# Mutating a nanobody against tropinone reductase I

The starting design is a nanobody (VHH) of 120 residues, and the model cannot say with confidence how it sits on its target, tropinone reductase I from Pentapetalae. Every structure and outcome here comes from prediction rather than from experiment.

Target sequence, possibly one domain of the protein: MAEAKINLGDRWSLKGLTALVTGGSRGIGHAIVEELARSGAVVHTCSRSQRDLHERLLEWESKGLKVTGSVCDLISRDEREKLMETVSSAFDGKLNILVSLAPY

Starting binder: QVQLVETGGGLVQAGGSLRLSCAASGNISSIKTMGWFRQAPGKQRELVAAILPDGSTNYADSVKGRFTISRDNTKGSVYLQMNSLKPEDTAVYYCAAIVLLSRGIYRGYWGRGTQVTVSS

The predicted pose of the binder on its target:
Amino acid sequence: MAEAKINLGDRWSLKGLTALVTGGSRGIGHAIVEELARSGAVVHTCSRSQRDLHERLLEWESKGLKVTGSVCDLISRDEREKLMETVSSAFDGKLNILVSLAPY
Amino acid sequence: QVQLVETGGGLVQAGGSLRLSCAASGNISSIKTMGWFRQAPGKQRELVAAILPDGSTNYADSVKGRFTISRDNTKGSVYLQMNSLKPEDTAVYYCAAIVLLSRGIYRGYWGRGTQVTVSS
Repeated sequence: MAEAKINLGDRWSLKGLTALVTGGSRGIGHAIVEELARSGAVVHTCSRSQRDLHERLLEWESKGLKVTGSVCDLISRDEREKLMETVSSAFDGKLNILVSLAPY
Repeated sequence: QVQLVETGGGLVQAGGSLRLSCAASGNISSIKTMGWFRQAPGKQRELVAAILPDGSTNYADSVKGRFTISRDNTKGSVYLQMNSLKPEDTAVYYCAAIVLLSRGIYRGYWGRGTQVTVSS
């Protein structure tokens, strides 16, 4: 599992990079999504809960953060595989950062 | 790729009513969940009401029984009927939508907001 914690005061920018954060609707995942997006990354995240995902996506958009999301139950292998196909297609095969926080 | 425009805000006396409308343009067939949020001076933006694609609704406790959300999927419109208005309902009201960009990928969109002022 990789964790990237960057603030703009440290002179590192993620502009042009793509990221997937699994389990980004709550807790530490939510904070990581925000930090990566504030640093300029294009972030995709997922949640088992459509309601939680939709609420987070609206919140991030209201903050000017560039985030998209998918509904995905990470316990399901089929759903994890579909998530990776979706992300690969959306990012044109260029996933730079992967943060996997949800237990299986 | 979706734009949201709110109308229907204004000044109203306490106890009165207003109906907010939100017109969507662009890829309206891709719009899924729609809703209304509000932000009063000095406060954080809060959910007022949401309506999901299956028609189910969710309301903030402070507006239950007074506000009603509805939508017209063919027009991409969402409405908020606000009855029994109170001074604490004074806020900028924002239309919001969750849009399906491509298979399984969602993103949120906001309108510019419309002012609602409830005088005592």

Numbering runs sequentially along each chain and follows no antibody scheme. Each trial mutates the parent, meaning the best design so far, and is compared with it.

## Trial 1: aspartate in place of Gly108

The first mutation puts aspartate at the binder's Gly108, in the CDR3 loop. With the parent's placement uncertain, no contacts can be assigned to the glycine. The variant ranks worse and is also unplaced, so contacts offer no explanation.

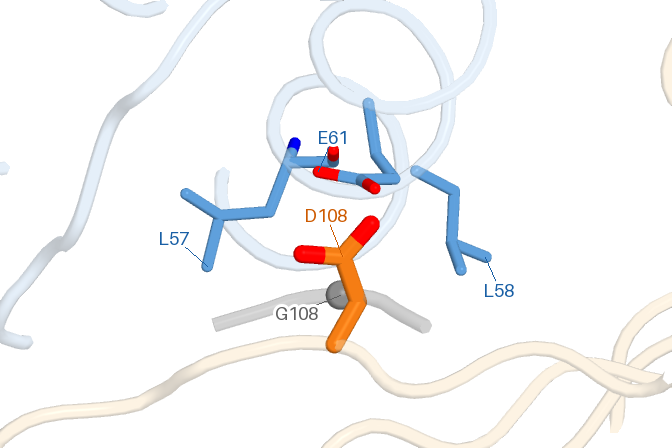
Aspartate in place of Gly108 is shown with target Leu57, Leu58 and Glu61, with the old side chain in gray, the new in orange and target residues in blue. In every panel, a dashed line is a polar contact in that particular model; a bond that most other predictions lack is treated as absent in the text.

## Trial 2: glutamine in place of Gly108

The same glycine, with no known partner, now becomes uncharged glutamine. This is predicted to weaken binding, and the placement stays uncertain. Since charged and neutral replacements both lose, glycine's small size or flexibility may matter here.

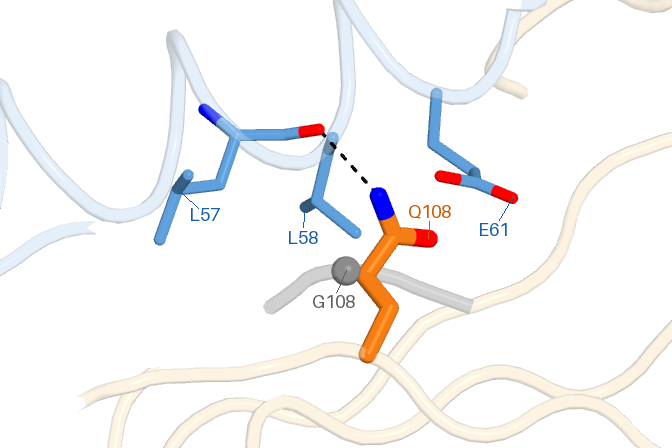
Glutamine in place of Gly108 is shown with target Leu57, Leu58 and Glu61.

## Trial 3: proline in place of Arg103, tryptophan in place of Arg107

Two CDR3 arginines of the binder change together, Arg103 to proline and Arg107 to tryptophan. Neither has reliable contacts. The modelled interaction gets weaker, still without a settled position. The pair removes positive charge and restricts the backbone, but this trial cannot separate those effects.

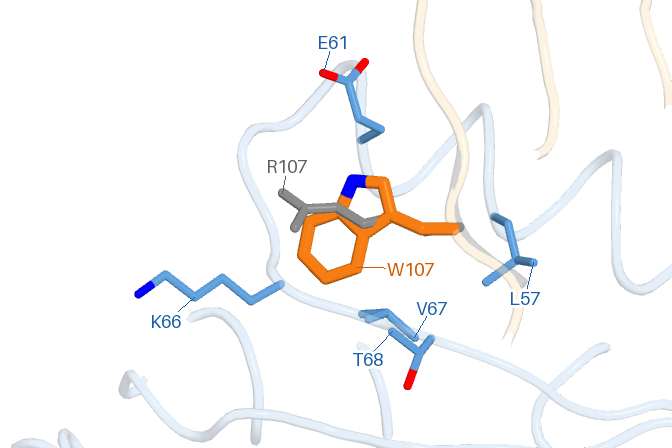
Tryptophan in place of Arg107 is shown with target Leu57, Glu61, Lys66, Val67 and Thr68.

## Trial 4: tryptophan in place of Arg107

Tryptophan now replaces the binder's Arg107 alone, whose partners remain unknown. The design ranks worse, and no dependable complex emerges. The tryptophan is therefore enough to cause a loss, which leaves the earlier proline's effect open.

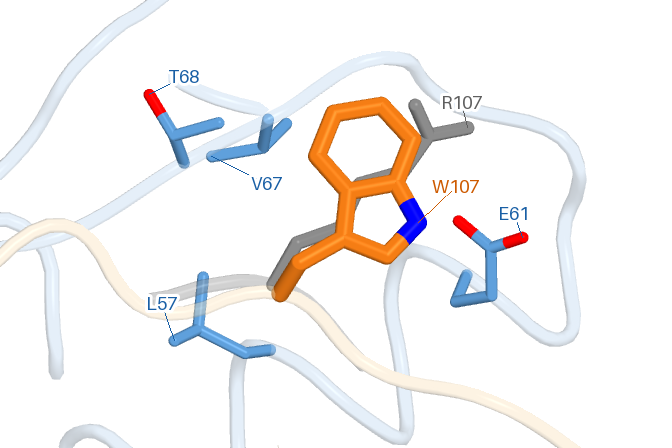
Tryptophan in place of Arg107 is shown with target Leu57, Glu61, Val67 and Thr68.

## Trial 5: serine in place of Gly104

Serine adds a small polar side chain at the binder's Gly104, another CDR3 residue without assigned contacts. The ranking hardly moves and the placement remains unresolved. The parent stays.

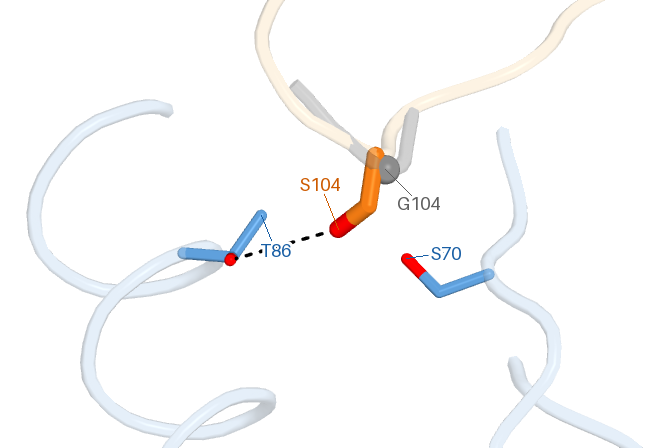
Serine in place of Gly104 is shown with target Ser70 and Thr86.

## Trial 6: arginine in place of Ile98

The binder's Ile98, early in CDR3 and with no established partner, becomes a long, charged arginine. This variant is expected to be a weaker binder. It has no reliable contacts to show why.

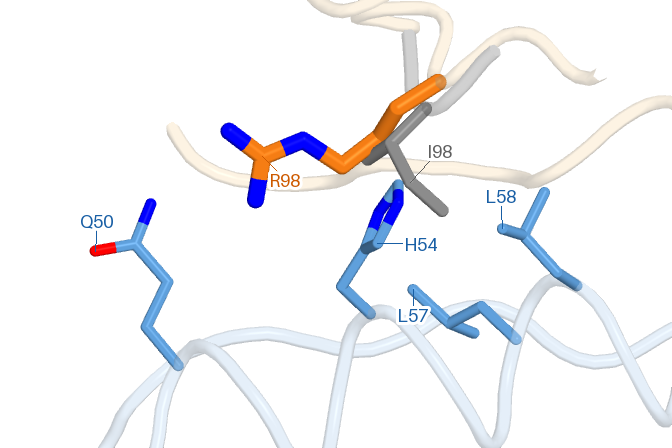
Arginine in place of Ile98 is shown with target Gln50, His54, Leu57 and Leu58.

## Trial 7: phenylalanine in place of Ile98

Phenylalanine keeps the same position hydrophobic while enlarging it. The design ranks worse and, like its parent, is not confidently placed. Arginine and phenylalanine are both larger than isoleucine, so space may be limited.

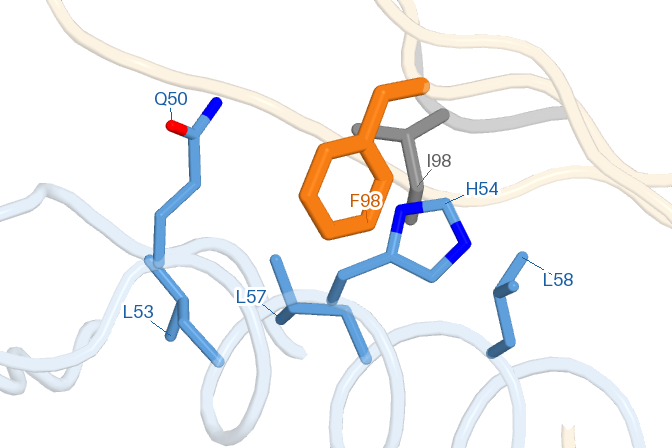
Phenylalanine in place of Ile98 is shown with target Gln50, Leu53, His54, Leu57 and Leu58.

## Trial 8: glutamine in place of Asn58, isoleucine in place of Ala97

Glutamine replaces the binder's Asn58 in CDR2, and isoleucine replaces Ala97 in CDR3. Neither old residue has contacts that can be trusted. Predicted binding is about unchanged, so neither mutation is kept. Gln58 just grazes the target's Arg51 and Ile97 its Leu58, probably too lightly to matter.

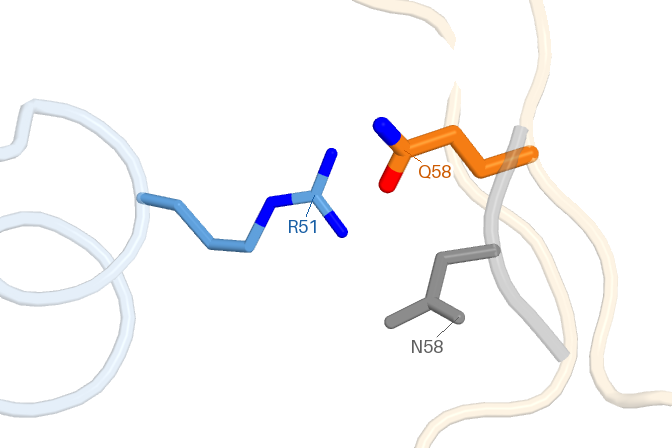
Glutamine in place of Asn58 is shown with target Arg51.

## Trial 9: lysine in place of Arg103

Lysine preserves the positive charge of the binder's Arg103, which still has no assigned partner. The variant ranks about level with the parent and is not carried forward. Lys103 makes only marginal contact with the target's Thr86, consistent with a conservative exchange doing little.

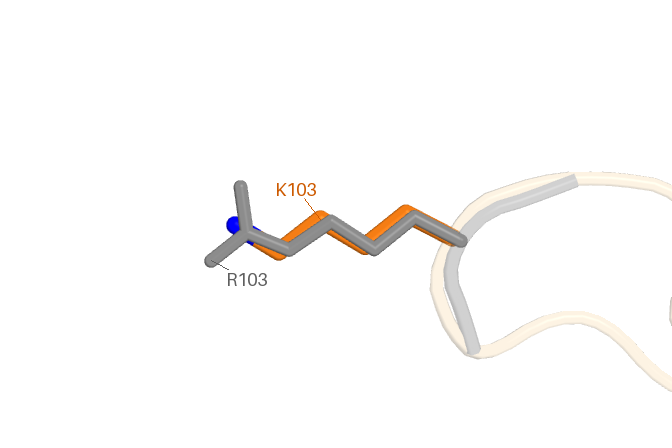
Lysine in place of Arg103 is shown, with no target residue near enough to draw.

## Trial 10: tyrosine in place of Leu52

Tyrosine replaces the binder's Leu52, a CDR2 residue with no dependable contacts. The modelled interface improves greatly, and this design becomes the parent.

Tyr52 lies against Arg51, on a target helix, and hydrogen bonds to it. An aromatic ring offers arginine a flat surface, and the hydroxyl adds a polar partner that leucine lacks. That combination plausibly helps settle the nanobody in one position.

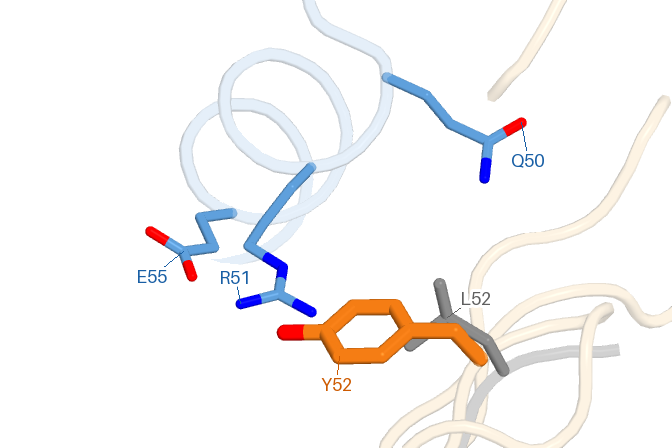
Tyrosine in place of Leu52 is shown with target Gln50, Arg51 and Glu55.

## Trial 11: threonine in place of Ile98

Threonine replaces the binder's Ile98, which in this parent rests against the target's His54, Leu57 and Leu58. The modelled interaction is about as strong as before, and the parent keeps isoleucine.

Thr98 still packs against His54 and Leu58, losing Leu57 but adding a hydrogen bond to His54. Elsewhere, the binder's Tyr52 gains a hydrogen bond to target Glu55, and its Tyr106 settles against His54. The gains may simply offset the lost hydrophobic contact.

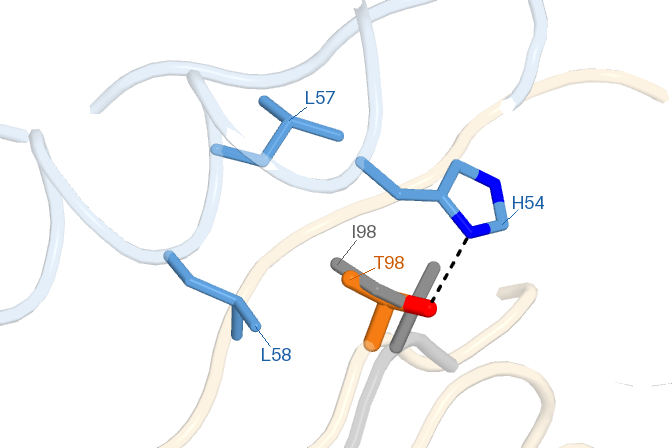
Threonine in place of Ile98 is shown with target His54, Leu57 and Leu58.

## Trial 12: valine in place of Ile98, arginine in place of Tyr106

Valine replaces the binder's Ile98, which touches target His54, Leu57 and Leu58. Arginine also replaces Tyr106 in CDR3, whose backbone hydrogen bonds to the backbone of Gly69 in a target strand. Together they are predicted to strengthen binding, and both pass into the new parent.

Val98 retains His54 and Leu58. Arg106 keeps the backbone bond, hydrogen bonds to target Gln50 and His54, and packs against His54 and Val71. The binder's Tyr52 gains a bond to Glu55, while its Gly104 loses a backbone hydrogen bond to Ser70 and its Ile105 loses contact with Ala90. Arginine's reach and hydrogen bond donors could explain the gain, but neither mutation is tested alone.

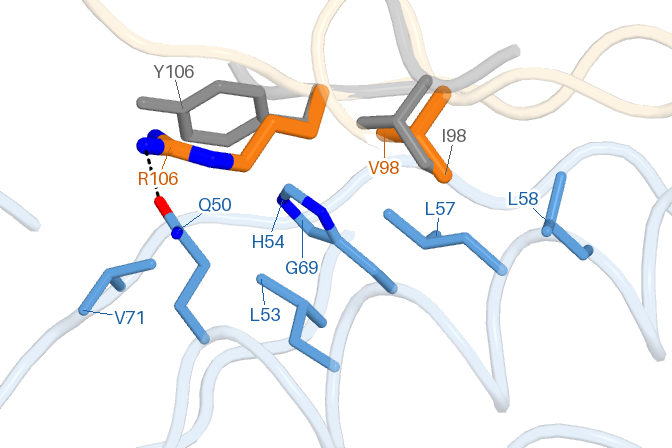
Valine in place of Ile98 and arginine in place of Tyr106 are shown with target Gln50, His54, Leu58, Gly69 and Val71, among others.

## Trial 13: tryptophan in place of Tyr52, arginine in place of Gly108

Tryptophan replaces the binder's Tyr52, which packs against target Arg51 and hydrogen bonds to Glu55. Arginine replaces its Gly108, which only brushes target Leu57, Leu58 and Glu61. The modelled interface deteriorates sharply, and the binder can no longer be placed reliably.

Tryptophan lacks the tyrosine hydroxyl, and arginine may crowd the helix where glycine fits. Crowding would agree with the earlier losses at position 108, but either mutation could be responsible.

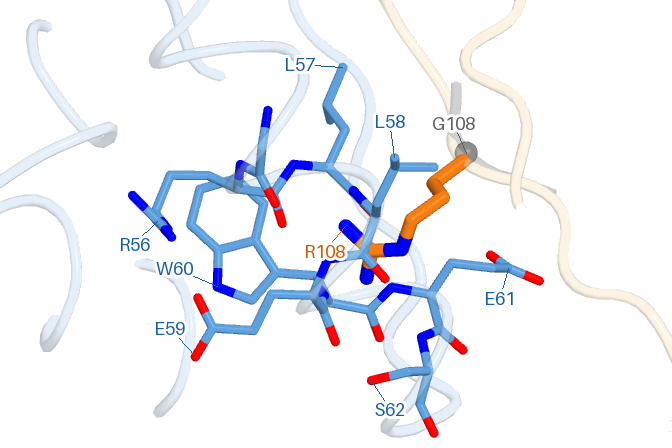
Arginine in place of Gly108, laid onto the parent's pose, is shown with target residues from Glu55 to Ser62.

## Trial 14: lysine in place of Tyr109

Lysine replaces the binder's Tyr109, a CDR3 residue that skims the target's Leu58 and Glu61. The ranking is essentially unchanged, and tyrosine stays. Lys109 touches the same residues just as lightly and forms no salt bridge, suggesting that a nearby opposite charge is not enough.

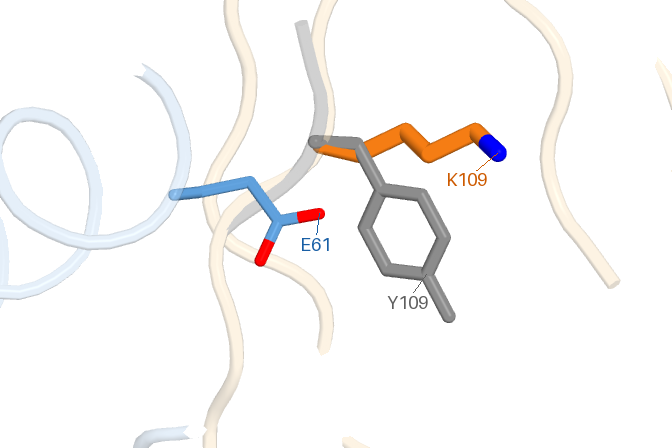
Lysine in place of Tyr109 is shown with target Glu61.

## Trial 15: tryptophan in place of Ile105

Tryptophan replaces the binder's Ile105 in CDR3, which packs against His44 and Thr68 on target strands and Thr86 on a helix. The modelled interaction gets stronger, making this the new parent.

Trp105 keeps those contacts, extends to target Val87, Ala90 and Phe91, and hydrogen bonds to His44 and Thr86. The binder's Arg103 gains contact with Ala90, while its Arg106 loses Val71. The broad, partly polar indole probably fills the space between strands and helix more fully than isoleucine can.

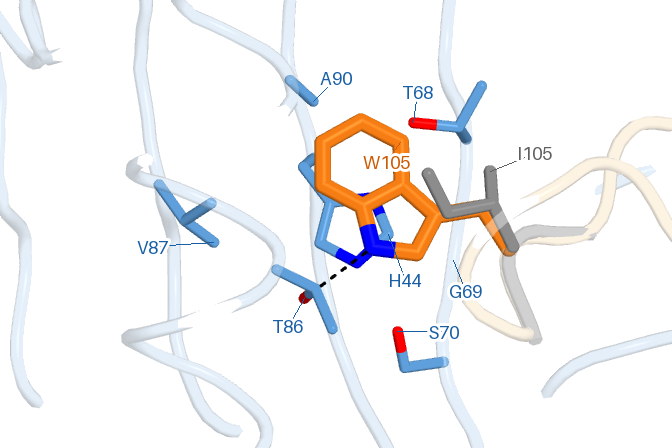
Tryptophan in place of Ile105 is shown with target His44, Thr68, Thr86, Val87 and Ala90, among others.

## Trial 16: leucine in place of Arg107

Leucine replaces the binder's Arg107, which forms a salt bridge with the target's Glu61. The result is expected to be a much weaker binder.

Leu107 makes only glancing contact with target Leu57, Val67 and Thr68, and the binder's Arg103 stops packing against Ser89. Losing the charge pair is the likely cause, which also fits the earlier loss with tryptophan here.

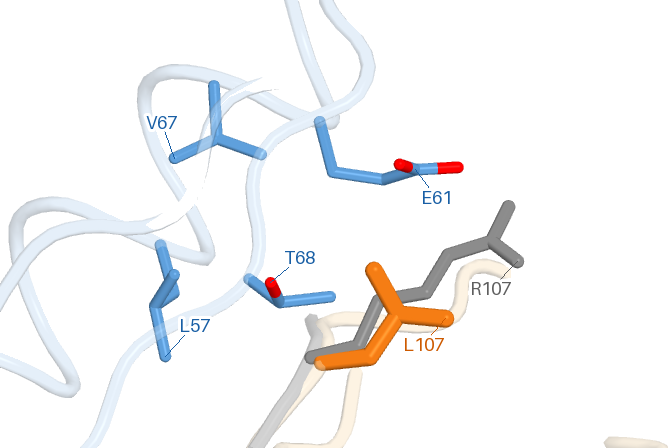
Leucine in place of Arg107 is shown with target Leu57, Glu61, Val67 and Thr68.

## Trial 17: lysine in place of Arg103, asparagine in place of Arg107

Lysine replaces the binder's Arg103, which lies against target Thr86, Ser89 and Ala90 and hydrogen bonds to Ser89. Asparagine replaces Arg107, the salt bridge partner of target Glu61. The design ranks far worse.

Lys103 keeps only Ala90. Asn107 hydrogen bonds to the target's Leu57 backbone and touches Leu57 and Glu61, but cannot form a salt bridge. The binder's Trp105 also loses its bond to His44 and its packing against Thr86. The missing charge at 107 is a likely contributor, though lysine may share the cost, since its neutral result came in a different parent.

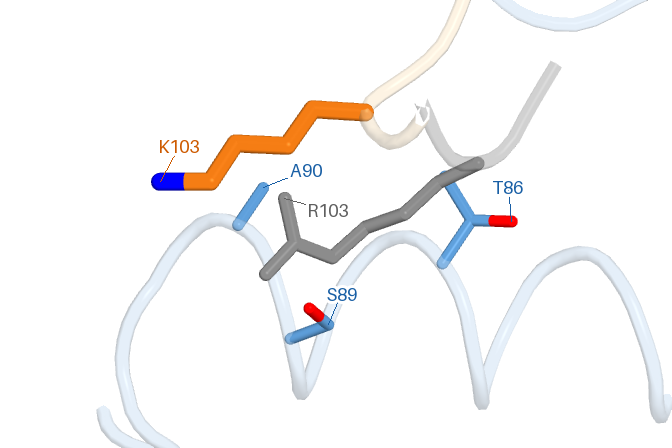
Lysine in place of Arg103 is shown with target Thr86, Ser89 and Ala90.

## The final design

The best design comes from trial 15 and carries the mutations to Tyr52, Val98, Trp105 and Arg106. It ranks far better than the start, and its predicted interface is confident.

Final binder: QVQLVETGGGLVQAGGSLRLSCAASGNISSIKTMGWFRQAPGKQRELVAAIYPDGSTNYADSVKGRFTISRDNTKGSVYLQMNSLKPEDTAVYYCAAVVLLSRGWRRGYWGRGTQVTVSS

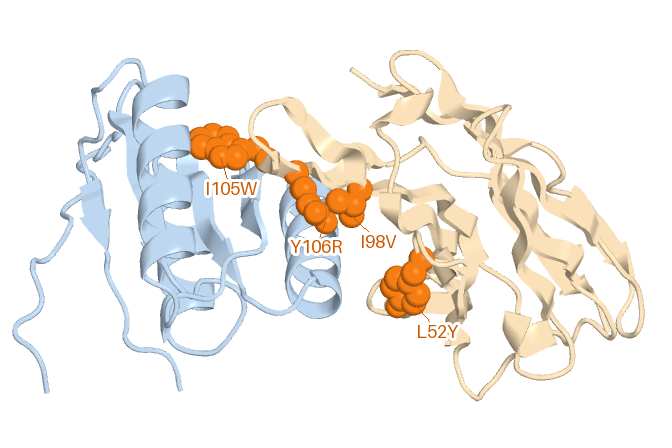
The whole final complex shows the target in pale blue, the binder in pale orange and the side chains that differ from the start as orange spheres.

## What this target wants from a binder

Along the target helix from Gln50 to Ser62, the predictions favor polar partners around a hydrophobic contact. Target Arg51 takes packing from the binder's Tyr52 and a hydrogen bond from Ser56, while His54 takes hydrogen bonds from Thr33 and Arg106. Target Leu58 is covered by the binder's Phe37, Ala96, Val98 and Trp110, although most of these are untested. Compact, branched side chains suit position 98, and target Glu61 appears to want a long, positive partner at 107.

Between the target's strands and its helix at Thr86 to Phe91, the predictions favor a large aromatic at binder position 105, tryptophan over isoleucine. Beside it, the binder's Arg106 pairs backbone to backbone with target Gly69, and Arg103 hydrogen bonds to Ser89.

The modelled outcomes argue against uncharged residues at binder position 107 and, more tentatively, against enlarging position 98 or replacing Gly108. Mutations that leave a side chain merely grazing the target, as at 109, bring no predicted gain.